The surface covered by this binder lay across several helices and loops of a bacterial DNA-deoxyinosine glycosylase. It offered methionine, leucine and tyrosine side chains for packing, exposed backbone for hydrogen bonds, and arginines for salt bridges. The binder had 63 residues, with an opening loop followed by two helices.

The target sequence: MKTTTDHRTLATRRDEAFAPVFDAGARALILGSMPGRASLDARQYYAHPRNAFWPIMASICGFPPELGYSDRCDALRACGVALWDVLKSCVRPGSLDSNIDHRSAEVNDFGSLFDALTELRLIVFNGAMAEQLFRRYVVPLHAERLQTIDMQRLPSTSPAMASLNLEQKRVQWMAALGPLCSRTGSSGDRP

The starting binder: QDERPLFTEEQFERFEQFLKDFRAENGSSFTADEEAEFRENEEELAEMRRENRELYGLDDDDQ

Every structure here, and every gain or loss in binding, was a computed estimate rather than a measurement. Substitutions were always made in the binder, each time on the best version so far, which we will call the working design.

## Design 1

Bearing R14→F + L45→V + M48→E, the binder was predicted to bind more strongly. In the first helix, F14 gave up arginine's salt bridge to target E106 and lay against target L87, E106 and Y137, a partly hydrophobic patch suited to a ring. In the second, E48 paired with target R37, while V45 nearly lost touch with target M34. The pose also shifted, and no single substitution could take the credit. This became the working design.

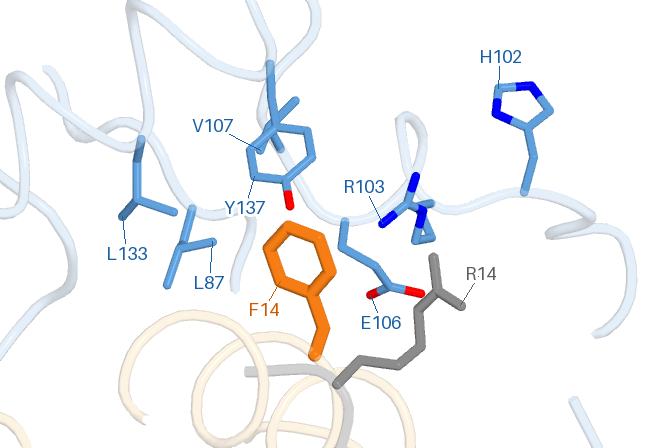
R14→F near target L87, E106 and Y137, with the old side chain gray, the new one orange and target residues blue. Dashes in these pictures mark polar contacts in a single prediction; the discussion ignores those that don't recur across predictions.

## Design 2

The predicted effect of F18→L + E25→Q + E48→F on affinity was severely detrimental. The binder could no longer be placed reliably, leaving only the old contacts to reason from. Its F18 had spanned target M129, Q132, L133, R136 and Y137, while its E25 and E48 had paired with target R136 and R37. Losing the ring and both charges probably weakened both helices' hold.

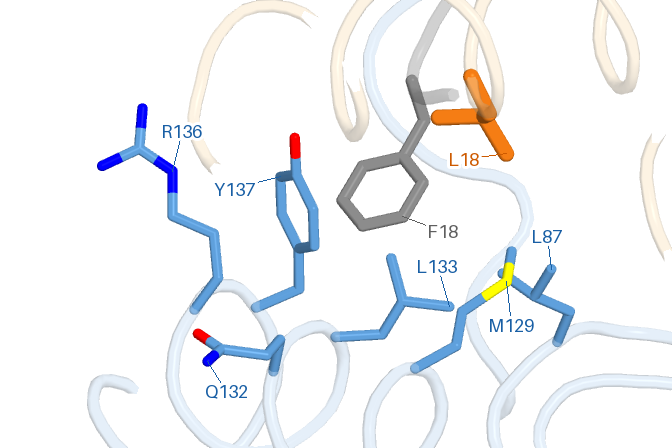
F18→L beside target M129, L133, R136 and Y137.

## Design 3

Under A36→P + E37→R + E48→D, interaction with the target was expected to be strongly disfavoured. No dependable complex emerged. Binder E37 had accepted hydrogen bonds from the backbone of target A128 and M129, which an arginine side chain cannot do. Proline may also have distorted the second helix, and aspartate may have fallen short of target R37.

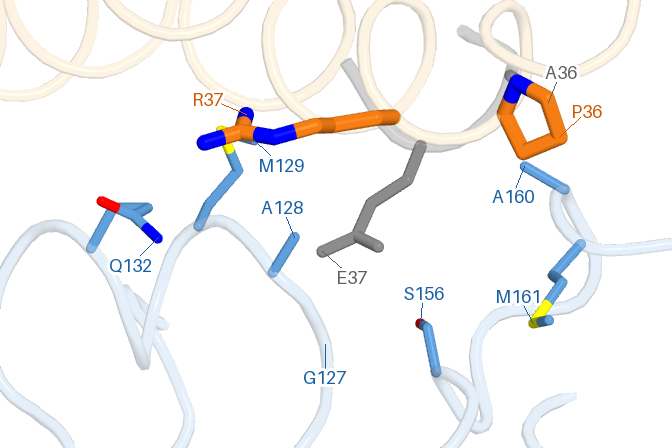
E37→R + A36→P laid onto the earlier pose, near target A128, M129 and A160.

## Design 4

With R4→H + F15→A + A36→L + Q63→I, the binder was predicted to bind far less strongly. Its position became uncertain. Binder F15, in the first helix, had nestled among target M34, L87 and L133, where alanine would probably leave a gap. The loop also stood to lose the salt bridge from its R4 to target D41.

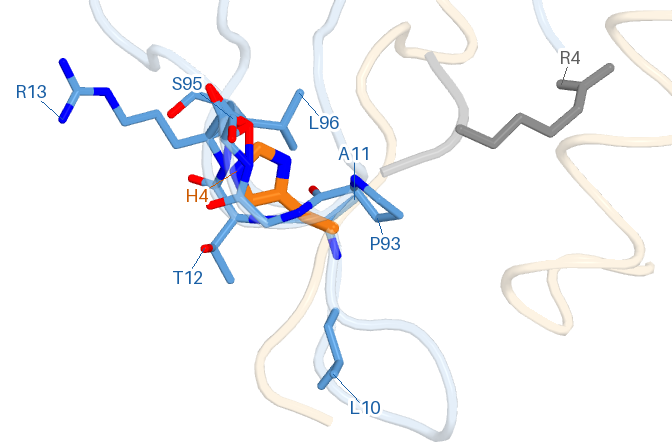
R4→H laid onto the earlier pose, with target R13, P93 and G94.

## Design 5

The computed effect of F38→D + E47→Q + E48→Y on affinity was very harmful. There was no trustworthy pose to inspect, but the binder had shed two second-helix acids that paired with target R37. It had also gained a charge where its F38 met target M129, plausibly a poor match for that oily side chain.

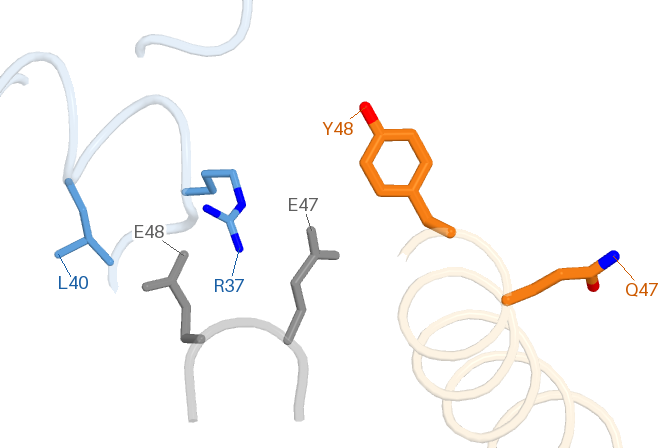
E48→Y + E47→Q laid onto the earlier pose, beside target R37 and L40.

## Design 6

Under F14→M + E44→S + D62→E, modelled binding was heavily disfavoured. The binder found no clear placement. Its E44 had only grazed the target and its D62 had no lasting contact, so suspicion fell on losing the ring against target L87, E106 and Y137, although that change was not tested alone.

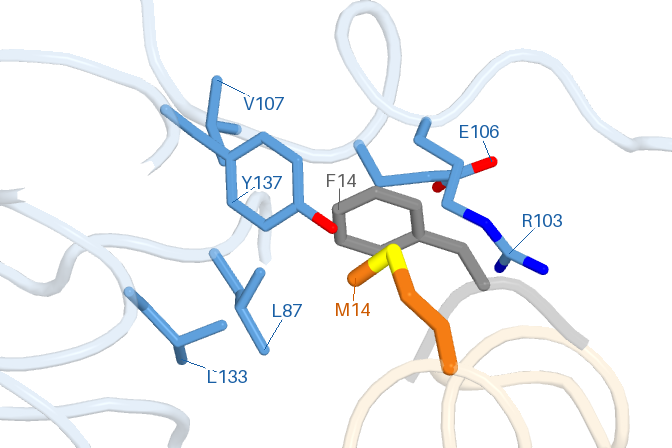
F14→M among target L87, E106 and Y137.

## Design 7

Carrying Q11→L + E34→R + V45→S + E47→D, the binder was expected to hold the target much more weakly. The arrangement was unresolved. Leucine could not reproduce the hydrogen bond from binder Q11 to the backbone of target K88. In the second helix, reversing the charge of E34 probably turned attraction to target R153 into repulsion.

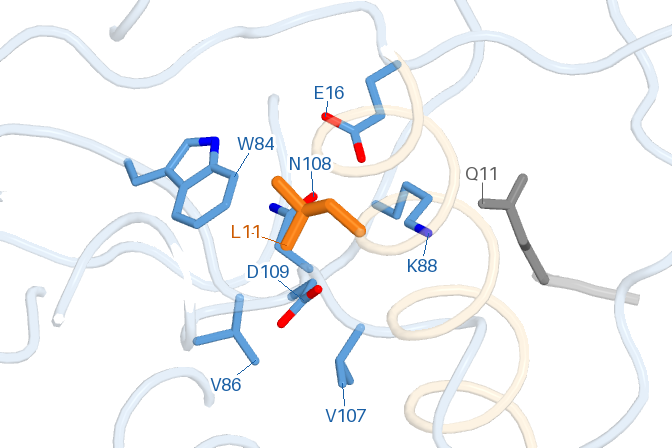
Q11→L laid onto the earlier pose, near target V86, K88 and V107.

## Design 8

For affinity, E10→F + Q11→N + F18→Y + D33→Q was predicted to be highly detrimental. Without a reliable structure, several explanations stayed open. Asparagine might not reach the backbone of target K88, tyrosine added a hydroxyl to a closely packed ring, and replacing binder D33 could disturb its hydrogen bond to target S163.

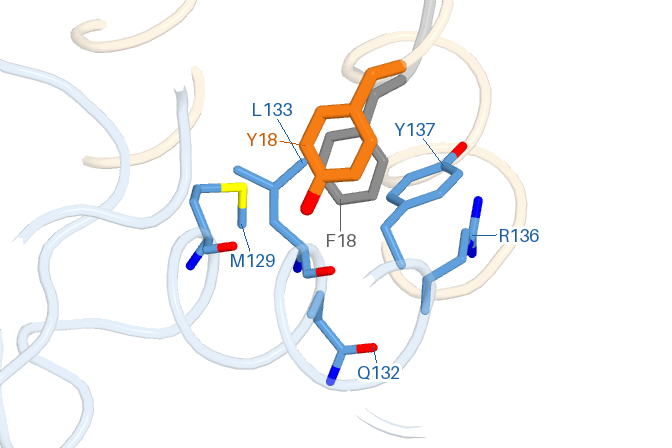
F18→Y laid onto the earlier pose, against target M129, L133 and Y137.

## Design 9

Under R4→Y alone, the predicted interaction was disfavoured. The loop arginine had touched target L40 and paired with target D41, despite lying near the like charge of target R37. Tyrosine instead met target P93 and made a backbone hydrogen bond with target R14. The pose shifted, and binder P5 left target A17, L40 and R43. The new contacts apparently did not repay those losses, and design 1 remained the working design.

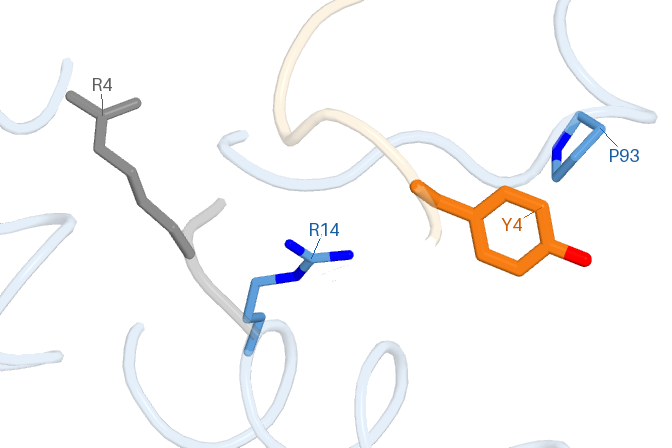
R4→Y near target R14 and P93, with the old binder laid onto the new pose.

## Design 10

Bearing N41→F + L55→R + Y56→A, the binder was predicted to bind more tightly. In the second helix, N41 had touched only target M129, whereas F41 also reached target M34 and L87. A ring suited this hydrophobic cluster and was the likeliest contributor, though not an isolated one. Binder R55 made no lasting contact, and A56 lost tyrosine's contact with target P93. All three were carried forward.

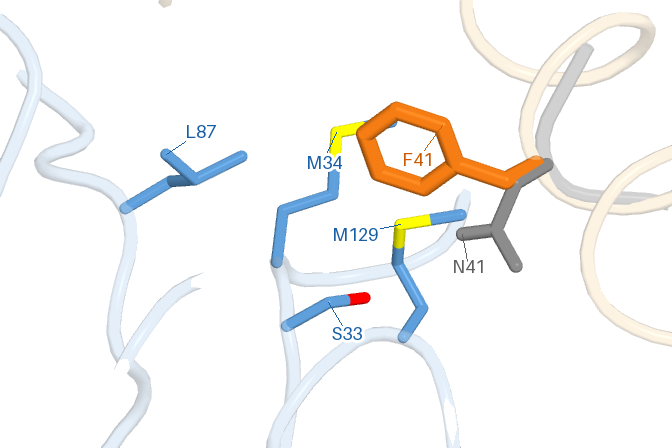
N41→F among target S33, M34, L87 and M129.

## Design 11

The modelled effect of F7→L + F22→M + E37→F on affinity was sharply negative. No convincing pose remained. Binder F7 had rested on target M34, L40 and S89, and binder F22 on target Q132. Besides removing those rings, this design took away the carboxylate bonded to the backbone of target A128, probably leaving that polar site unsatisfied.

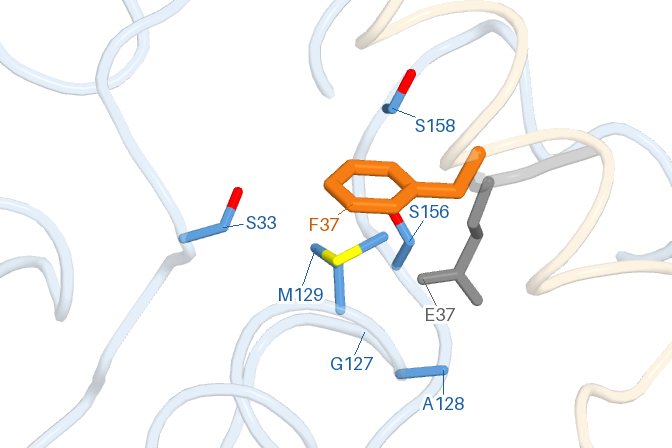
E37→F laid onto the earlier pose, near target G127, A128 and S156.

## Design 12

Under F7→I + Q11→Y + E44→D, association was computed to be strongly disfavoured. The binding geometry was uncertain. Branched isoleucine may have fitted poorly where the loop's ring had met target M34 and L40, and tyrosine was perhaps too bulky to preserve the hydrogen bond to target K88.

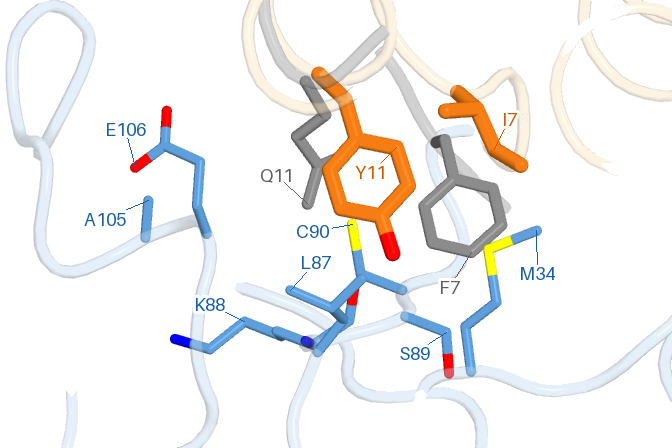
F7→I + Q11→Y laid onto the earlier pose, with target M34, K88 and S89.

## Design 13

With F38→V alone, the binder was expected to bind more strongly. This second-helix position kept its contact with target M129 and lost target A128. Nearby, binder F22 replaced binder L19 against target M129, and binder F18 regained target Q132. A smaller side chain that was still hydrophobic may have let neighbouring rings settle better. This became the working design.

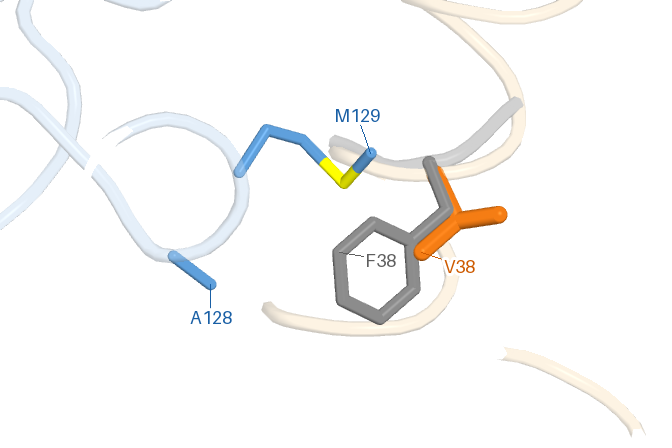
F38→V beside target A128 and M129.

## Design 14

The predicted effect of E3→F + Q11→N + D21→A + E47→D on affinity was strongly detrimental. In the first helix, N11 lost the hydrogen bond to target K88, and A21 lost the salt bridge to target R136. Binder D47 no longer reached target R37, and as the pose shifted, binder R4 left target L40 and D41. Shortening several polar side chains together probably cost too many attachments.

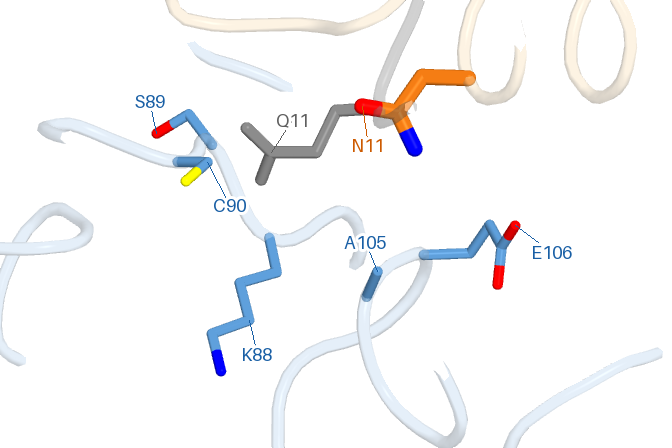
Q11→N near target K88, A105 and E106.

## Design 15

Under R4→Y + P5→L + L6→G + E43→R, interaction with the target was predicted to be favoured. In the opening loop, Y4 lay against target R92, their backbones hydrogen bonded. Binder L5 kept target A17, L40 and R43, exchanged target F18 for V91, and added a backbone hydrogen bond with target R37. Binder G6 preserved the backbone pairing with target C90.

The binder's own R43 made no lasting contact, but its R55 took over the salt bridge to target D41. Since R4→Y alone had lowered predicted binding, its value seemed to depend on context, perhaps a more flexible loop or that replacement bridge. All four substitutions were kept.

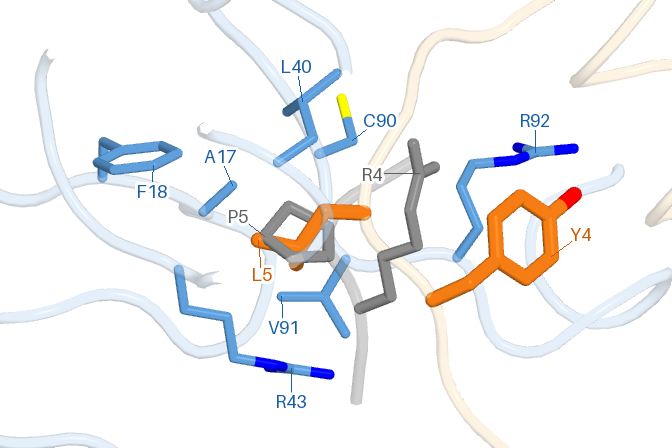
P5→L + R4→Y with target A17, L40, R43, V91 and R92.

## Design 16

Bearing F18→S + D33→H + D61→L, the binder was predicted to bind far more weakly. It had no well-defined position. Small, polar serine could hardly replace binder F18 across target M129, L133 and Y137, and histidine may have disrupted the second helix's contacts with target M161 and S163.

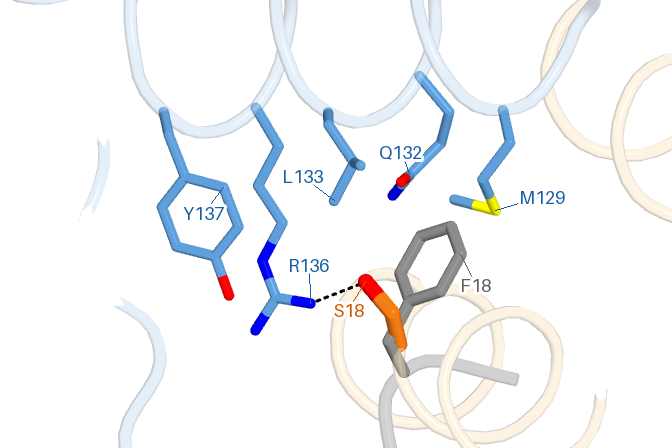
F18→S facing target M129, Q132, L133, R136 and Y137.

## What the predictions favoured

Design 15 was the best overall, with far better predicted binding than the start. It combined the substitutions of designs 1, 10, 13 and 15.

Its sequence: QDEYLGFTEEQFEFFEQFLKDFRAENGSSFTADEEAEVREFEREVAEERRENRERAGLDDDDQ

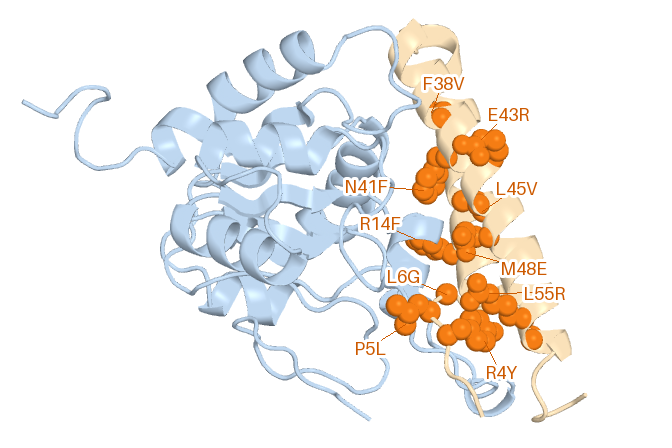
The final complex, with the target pale blue, the binder pale orange and side chains that differ from the start as orange spheres.

The predictions favoured an aromatic centre. Binder F7, F15 and F41 together covered target M34 and L87, while binder F14, F18 and F22 extended across target Y137, L133 and M129. At binder position 38, smaller valine was preferred to phenylalanine, the only gain traced to a single substitution.

Around that centre, the favoured designs matched the target's polar groups. Binder Q11 and E37 reached the backbone of target K88 and A128, and binder D33 bonded to target S163. Binder acids met target arginines: D21 and E25 at R136, E34 at R153, and E48 at R37. The opening loop paired its backbone with target C90 and R92.

The warnings came mostly from combined substitutions, so they were less certain position by position. The predictions argued against shrinking the rings at binder positions 7, 14, 15 and 18, putting charge at 38, replacing Q11 or E37, and neutralising or reversing the acids that faced the target's arginines.